Design review of a minibinder against a Sel1 repeat-containing protein

The starting design is a 67-residue minibinder that rests two helices on a largely helical surface of a Sel1 repeat-containing protein from Commensalibacter communis. None of these binders has been made or assayed; all structures and binding effects are predictions.

Target sequence, possibly one domain of the protein: MKNKQGFRGIKKLEEWLLKAANKGNANDQYELALYYINNSDSSVHNKAVVWMTKAADQDLTQAQIDLGQWYFKGKDGVEKNYNKAKVIFQKLADQGNVEGLYYLGLCYHLGYGVNKRVWC

Starting binder sequence: DKIKEEAIELFDNEVDYIAENTSDAKIQRQFALRIYSKLSQVINAKSEKEALELIKQMKEIFEKFKQ

In silico complex, binder last:
């Protein structure tokens, strides 16, 4: 375990993904986020949120959908956050995106992301 | 277990081949990431049968790169 020489391909792939994502392309940032969220070690899933957020901030629609779903459903290492999910799905819904409309409807129908005191 | 270690070694060898047999960084990432997705599922597999099927899929993706 201490010397994991059998992980050289994983390290090389991460290096390639980081180099590409750091250049700023939203699709490459999205791919790096998928790499981290699909890692069996859930301790790195917080890195997935960081990179998915960067891609979503560049208006990559699939990154917005995935990030919203992560906040809505939760993932190991990513806590549910219905307020953040609702904000993302509202933006998608305002653009006519059917996934955004669906999840936004779920938020309102089930009371998720709706502040009990005020609207989300 | 031995199957997960074999899958990791397979991935290491396939990535080495990809790195040596193209200089196109996008192609390198695309194929390595597709194969890695299957490796991740091997690590999480619930049965030996499932793991072996996923390893077969790793090999199939790699063969498409070689074409």
């Amino acid at each position: 375990m201490k010397n994991k020489q059998g992980f050289r391909g994983i390290k090389k792939l991460e290096e390639w993904l980081l180099k590409a994502a750091n250049k700023g392309n939203a699709n490459d940032q999205y791919e790096l986020a998928l790499y981290y969220i699909n890692n069996s070690d859930s301790s790195v899933h917080n890195k997935a949120v960081v990179w998915m957020t960067k891609a979503a901030d560049q208006d990559l629609t699939q990154a917005q959908i995935d990030l919203g779903q992560w906040y809505f459903k939760g993932k190991d290492g990513v806590e549910k956050n219905y307020n953040k999910a609702k904000v993302i799905f509202q933006k998608l819904a305002d653009q006519g995106n059917v996934e955004g409309l669906y999840y936004l409807g779920l938020c309102y129908h089930l009371g998720y992301g709706v502040n009990k005191r005020v609207w989300c | 277990d031995k199957i997960k270690e074999e899958a990791i070694e397979l991935f290491d060898n396939e990535v080495d081949y990809i790195a040596e047999n193209t200089s196109d960084a996008k192609i390198q990432r695309q194929f390595a990431l597709r194969i890695y997705s299957k490796l991740s599922q091997v690590i999480n597999a619930k049965s030996e049968k499932e793991a072996l099927e996923l390893i077969k899929q790793m090999k199939e993706i790699f063969e498409k790169f070689k074409q």

On the binder's first helix, Ile8 and Phe11 cover target Gly6, Phe7, Gly9 and Ile10, while Asp12, Asn13 and Asp16 gather around target Arg8. Both helices touch target Trp16. On the second, Arg29 pairs with target Asp28, and Tyr36 lies against target Ile10, Leu13 and Tyr35. Each mutant is made from and compared with the current lead, initially this design.

The p.Asp12Asn change is predicted to be neutral and is not kept. Binder Asp12 forms a salt bridge with target Arg8 and hydrogen bonds to the backbone of Arg8 and Gly9. Asparagine bonds to the target backbone at Gln5 and Gly9, and binder Glu9 takes over the salt bridge, which may offset the lost charge.

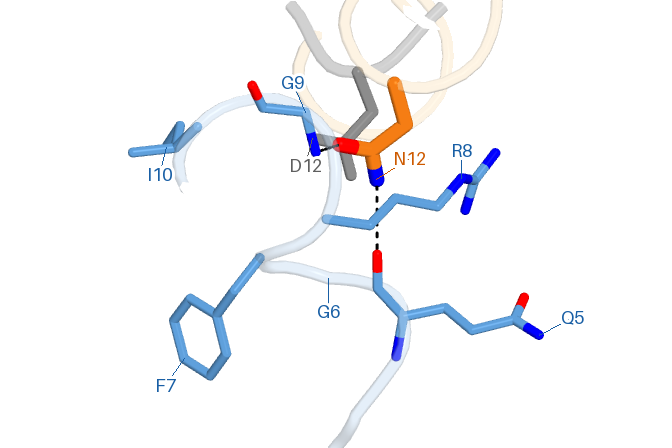
The p.Asp12Asn site, with the old side chain in gray, the new one in orange and target Gln5 through Ile10 in blue. Here and below, any dashes link polar atoms that lie close in one sampled model; the text counts only contacts that most of the models share.

Mutant p.Phe11His + p.Gln28Ala + p.Gln41Glu is predicted to bind far more weakly. It cannot be placed reliably on the target, so its contacts are unknown. In the current lead, Phe11 covers target Gly9 and Ile10, Gln28 touches target Trp16, and Gln41 makes no lasting contact. Lost packing is plausible, but no single change can be blamed.

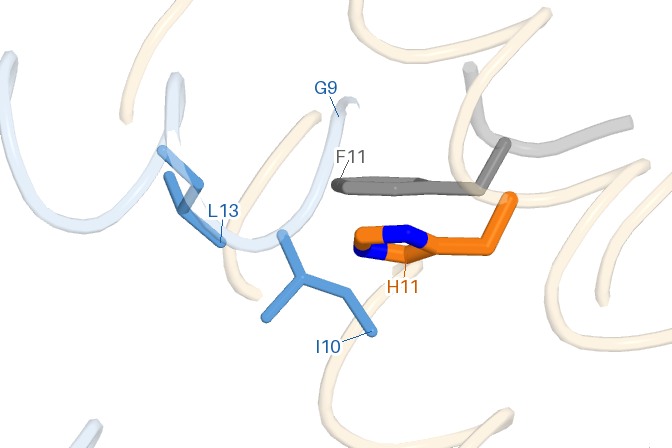
The p.Phe11His change beside target Gly9, Ile10 and Leu13.

With p.Asp16Glu, affinity is expected to stay about the same, and the current lead stands. The longer acid keeps the salt bridge to target Arg8 but no longer lies against it, and binder Asn13 loses its hydrogen bond to that arginine. The arrangement around this flexible side chain seems to have some latitude.

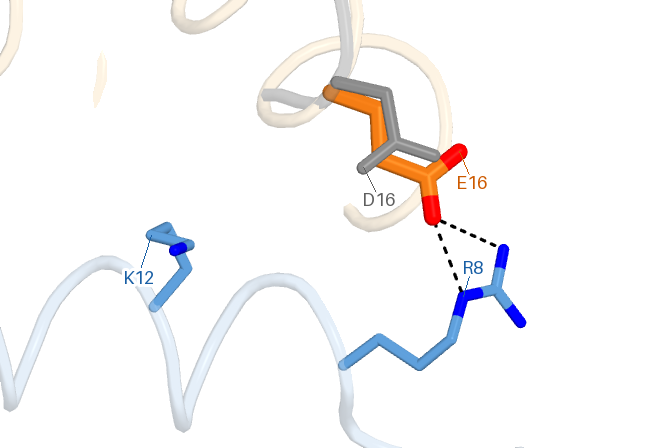
The p.Asp16Glu change with target Arg8 and Lys12.

The p.Ala19Glu change is predicted to be beneficial and is carried forward. Alanine, on the first helix, touches only target Trp16. Glutamate keeps that contact, lies along target Lys12 and forms a salt bridge with it. Binder Arg29 also gains a salt bridge to target Glu31. The benefit could come from the larger side chain's reach as much as from its charge.

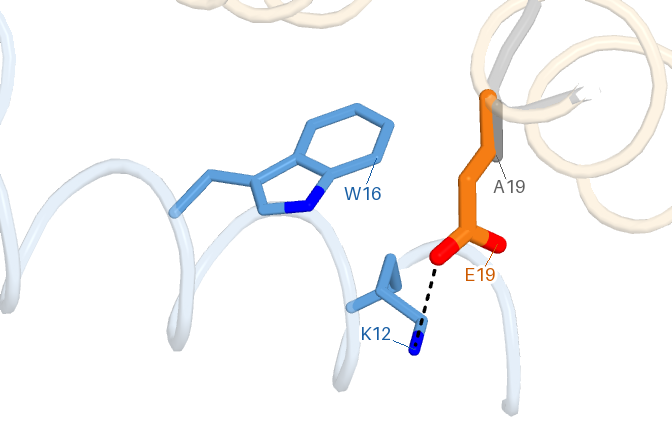
The p.Ala19Glu change with target Lys12 and Trp16.

Mutant p.Ser40Gln is predicted to bind more tightly and becomes the current lead. The serine, on the second helix, hydrogen bonds to the backbone of target Asn38. Glutamine rests on target Asn38 and Asn39 and bonds to both the backbone and side chain of target Ser40. Its length probably lets the amide reach this loop. Binder Tyr36 also gains a bond to the backbone of target Tyr35.

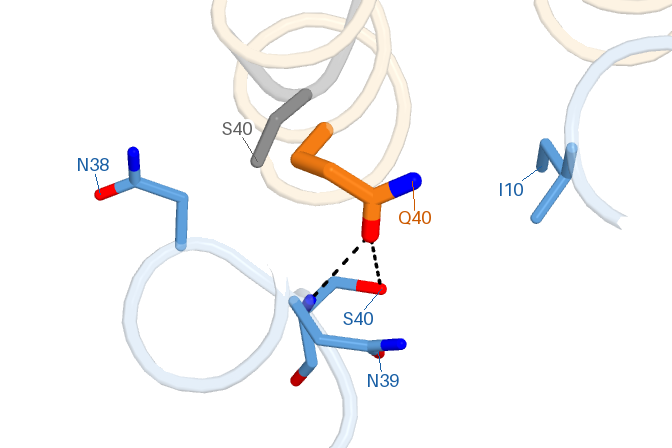
The binder's p.Ser40Gln change with target Ile10, Asn38, Asn39 and Ser40.

Introducing p.Arg29Leu is expected to reduce affinity, so arginine stays. It stretches across target Trp16, Leu17 and Ala20 and pairs its charged tip with Asp28 and Glu31. Leucine keeps only the Trp16 and Leu17 contacts, suggesting that this site prefers a long side chain ending in a positive charge.

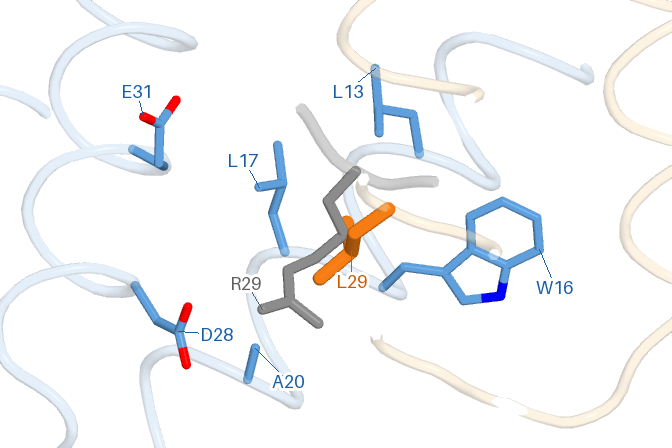
The p.Arg29Leu change among target Trp16, Leu17, Ala20, Asp28 and Glu31.

The combination p.Ile8Val + p.Phe11Met + p.Ile43His is predicted to be strongly deleterious. Binder residue 8 shifts from target Phe7 to Gly6, and residue 11 from target Gly9 and Ile10 to Ile10 and Leu13. Histidine loses the contact that Ile43 makes with target Ser40. Packing changes at both ends of the interface, and the effects cannot be separated.

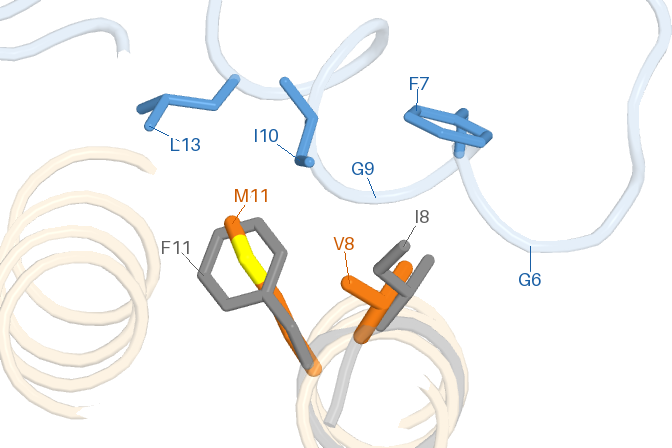
The p.Ile8Val + p.Phe11Met changes with target Gly6, Phe7, Gly9, Ile10 and Leu13.

On the current lead, now carrying Glu19 and Gln40, p.Asp12Asn is again predicted to be neutral and is not adopted. Asparagine retains the backbone bonds to target Arg8 and Gly9 and adds one to Gly6, while binder Glu9 again pairs with target Arg8. Backbone bonding appears to matter more here than charge.

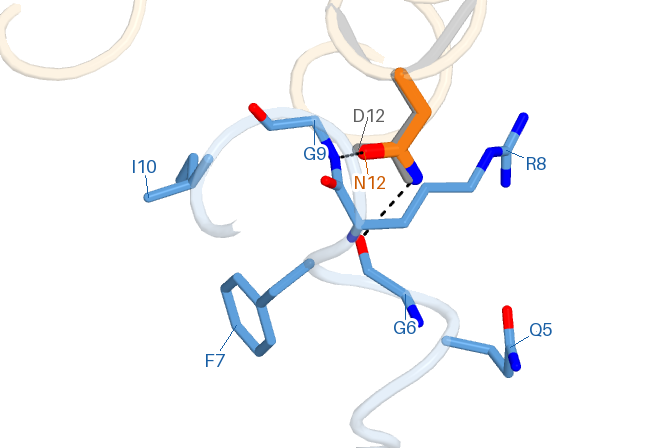
The p.Asp12Asn change beside target Gly6, Arg8 and Gly9.

Mutant p.Val15Gln + p.Arg29Tyr + p.Gln40Ala is expected to be a much weaker binder. No dependable binding geometry emerges. The changes put a polar group where Val15 meets target Gly9, Lys12 and Trp16, remove the charge facing target Asp28 and Glu31, and delete the amide that bonds to target Ser40. Any of these could contribute.

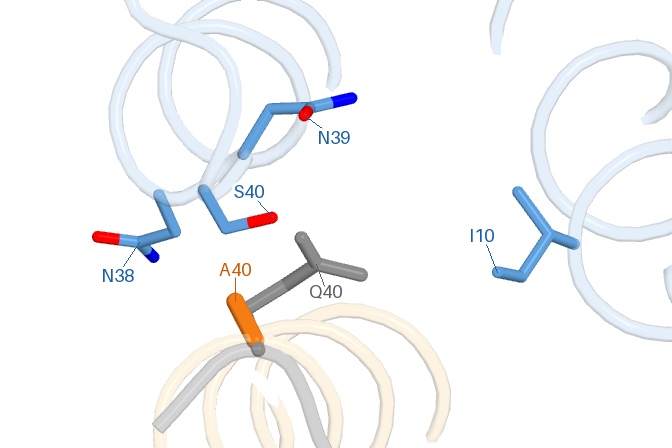
The p.Gln40Ala change, overlaid on the earlier design's pose, with target Asn38, Asn39 and Ser40.

Together, p.Glu19Asp + p.Arg29Gln + p.Tyr36Leu are predicted to be severely damaging. Binder Asp19 preserves glutamate's contacts. Gln29 leaves target Trp16 and Leu17 and trades the salt bridges for a hydrogen bond to Asp28. Leu36 keeps hydrophobic contact but cannot make tyrosine's hydrogen bonds to target Asn39 and the Tyr35 backbone. The second-helix changes look the likelier causes, though neither is isolated.

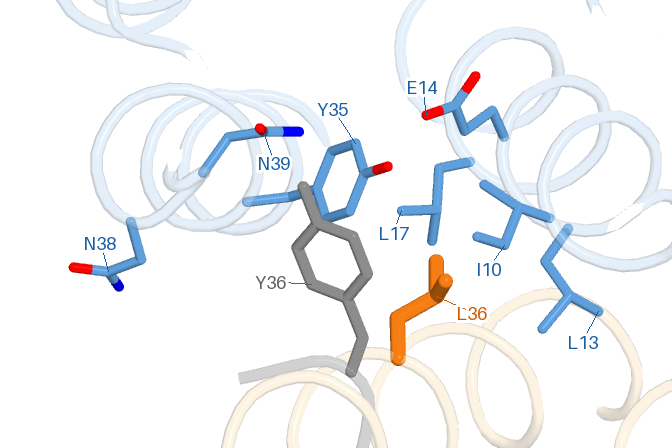
The p.Tyr36Leu change among target Ile10, Leu13, Leu17, Tyr35 and Asn39.

For p.Phe11Arg + p.Leu33Met + p.Ile43Leu, binding is predicted to be far weaker. The mutant's placement is too uncertain to assign contacts. In the current lead, Leu33 touches target Glu31 and Tyr35, and Ile43 touches target Ser40. Their replacements are conservative, whereas arginine would bring a charge beside hydrophobic target Ile10, a possible but unproven cause.

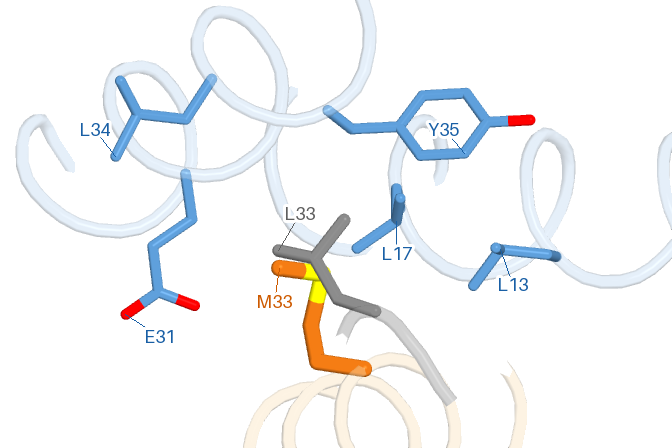
The p.Leu33Met change with target Leu13, Leu17, Glu31, Leu34 and Tyr35.

Mutant p.Phe11Asn + p.Ile43Thr + p.Asn44Gln is predicted to bind much more weakly. It too yields no trustworthy complex. A small polar residue would probably cover target Gly9 and Ile10 less well than phenylalanine, but binder Ile43 and Asn44 both touch target Ser40, so their replacement may also matter.

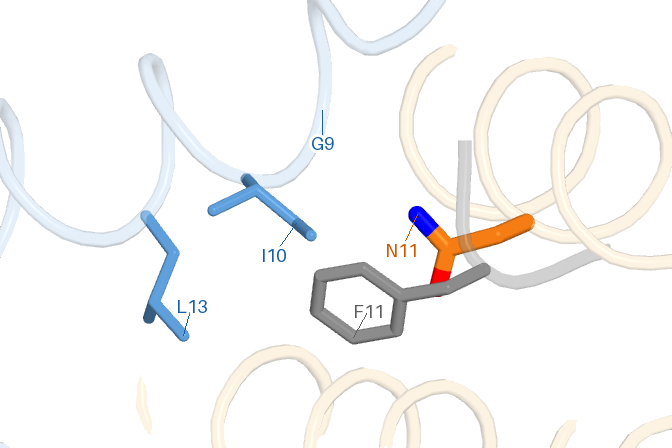
The p.Phe11Asn change beside target Gly9, Ile10 and Leu13.

The combination p.Asp12Asn + p.Gln28Arg + p.Ser37Ile is expected to enhance affinity, and all three changes enter the current lead. Binder Asn12 bonds to the target backbone as before, and Arg28 keeps glutamine's contact with target Trp16. Ile37 sits against target Asn38, which serine only grazes, while Arg29 loses its salt bridge to target Glu31. Since Asn12 alone is predicted to be neutral, the gain presumably involves Arg28, Ile37 or the combination.

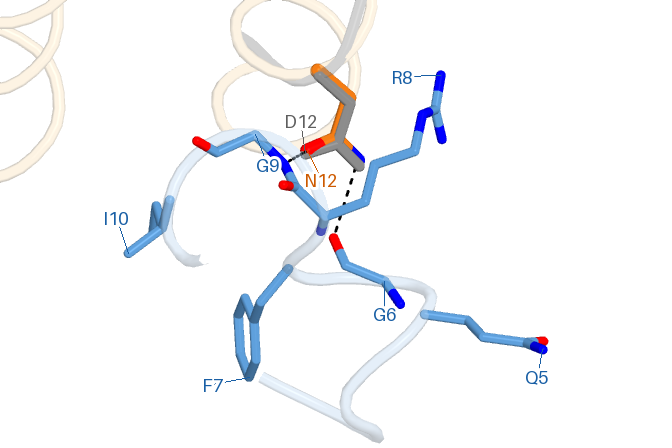
The p.Asp12Asn change with target Gln5 through Ile10.

Applying p.Asn12Trp + p.Val15Asn + p.Arg29Ile is expected to reduce affinity sharply. Tryptophan touches target Arg8 and Gly9 but makes none of asparagine's backbone bonds. Binder Asn15 loses valine's contacts with target Gly9, Lys12 and Trp16, and Ile29 keeps target Trp16 and Leu17 while giving up Ala20 and Asp28. These losses may add up.

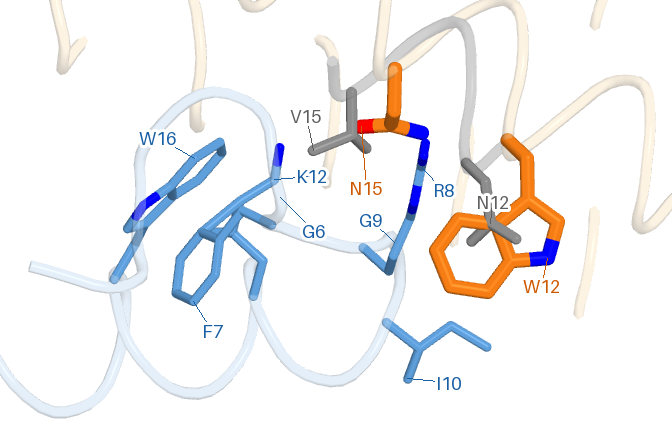
The p.Asn12Trp + p.Val15Asn changes with target Gly6, Arg8, Gly9, Lys12 and Trp16.

The p.Phe11Tyr change is predicted to be tolerated, with no clear gain, and phenylalanine stays. Tyrosine covers the same target residues, Gly9 and Ile10. Glycine leaves the target backbone exposed, and either six-membered ring can plausibly lie against it.

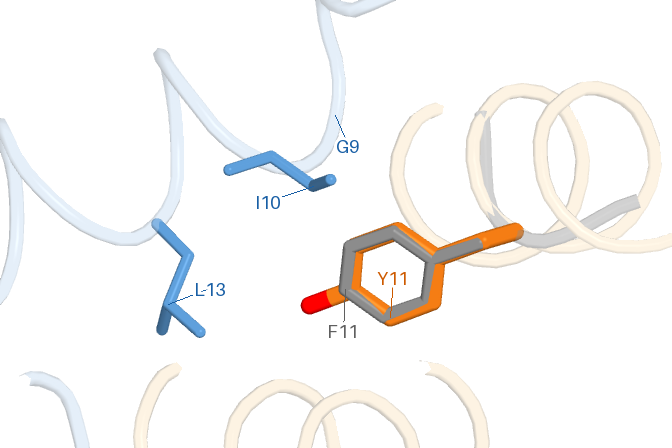
The p.Phe11Tyr change beside target Gly9, Ile10 and Leu13.

Mutant p.Glu19Tyr is expected to bind about as well as the current lead, which is retained. Tyrosine gives up the packing and salt bridge with target Lys12 but still touches Trp16. The salt bridge therefore seems dispensable, perhaps because contact between the aromatic rings compensates.

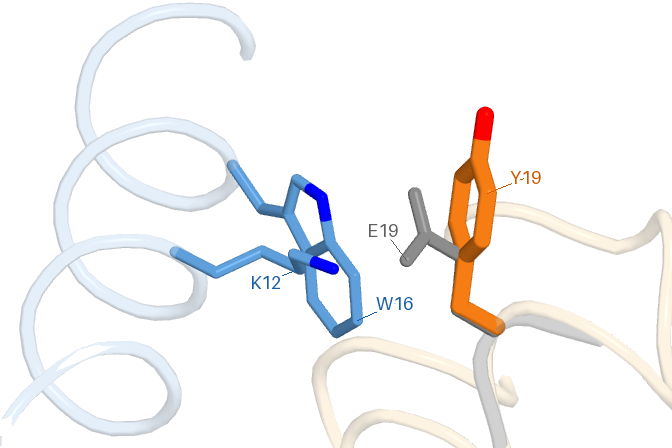
The p.Glu19Tyr change with target Lys12 and Trp16.

Together, p.Ile8Phe + p.Val15Ile + p.Arg29Lys are predicted to be neutral and are not kept. Binder Phe8 reaches target Ile10 as well as Phe7, and Ile15 matches valine's contacts. Lys29 preserves arginine's packing and pairs with target Asp28 and Glu31. Binder Glu9, Asn12 and Asn13 lose polar contacts with target Arg8, so gains and losses may cancel.

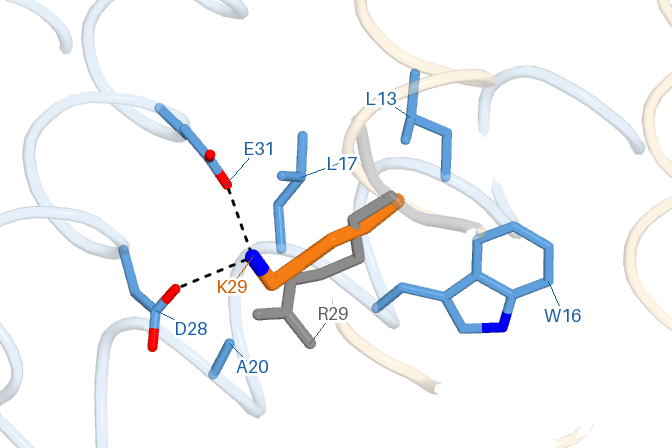
The p.Arg29Lys change among target Trp16, Leu17, Ala20, Asp28 and Glu31.

The combination p.Phe11Ile + p.Glu19Leu + p.Ile43Thr is predicted to be highly deleterious. Binder residue 11 moves from target Gly9 and Ile10 to Phe7, Leu19 loses hold of target Lys12 and Trp16, and Thr43 no longer reliably meets target Ser40. Binder Asn12 also loses its bond to target Gly9. The binder seems to sit differently, though which change causes this is unresolved.

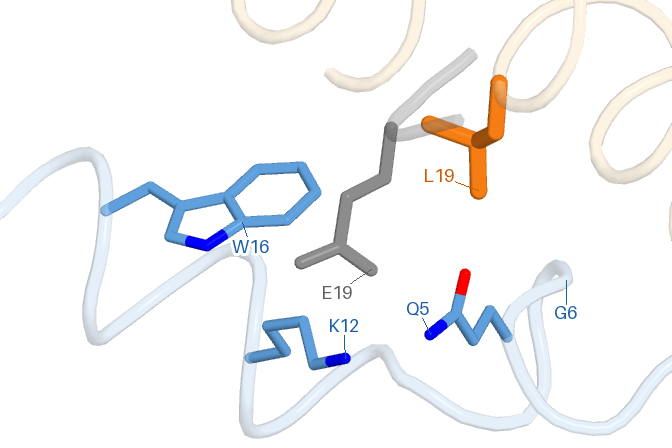
The p.Glu19Leu change with target Gln5, Gly6, Lys12 and Trp16.

The best design overall is p.Asp12Asn + p.Ala19Glu + p.Gln28Arg + p.Ser37Ile + p.Ser40Gln. Its interface is confidently modelled, and it is expected to be a far stronger binder than the starting design.

Final binder sequence: DKIKEEAIELFNNEVDYIEENTSDAKIRRQFALRIYIKLQQVINAKSEKEALELIKQMKEIFEKFKQ

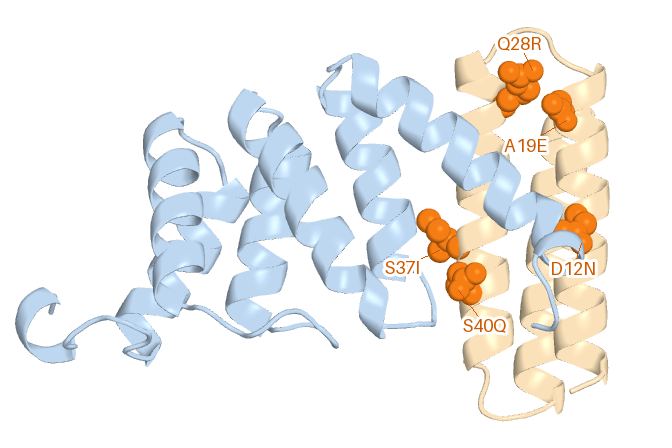
The final complex, with the target in pale blue, the binder in pale orange and side chains that differ from the start as orange spheres.

On the binder's first helix, the predictions favor phenylalanine or tyrosine at position 11, over target Gly9 and Ile10, with hydrophobic residues at 8 and 15. Position 12 suits aspartate or asparagine for bonding to the target backbone, with an acid nearby for target Arg8. At 19, glutamate improves on alanine beside target Lys12 and Trp16, and tyrosine does about as well.

On the second helix, they favor a long, positive side chain at 29 that spans target Trp16 and Asp28, tyrosine at 36 for both packing and hydrogen bonds, and glutamine at 40 to reach the target loop. Binder Arg28 and Ile37 are supported only as a set with Asn12. The predictions argue directly against leucine at 29. Other residues tried at 11, tryptophan at 12, polar residues at 15 and replacements for Tyr36 or Ile43 also look best avoided, although that evidence comes entirely from mutants with several changes.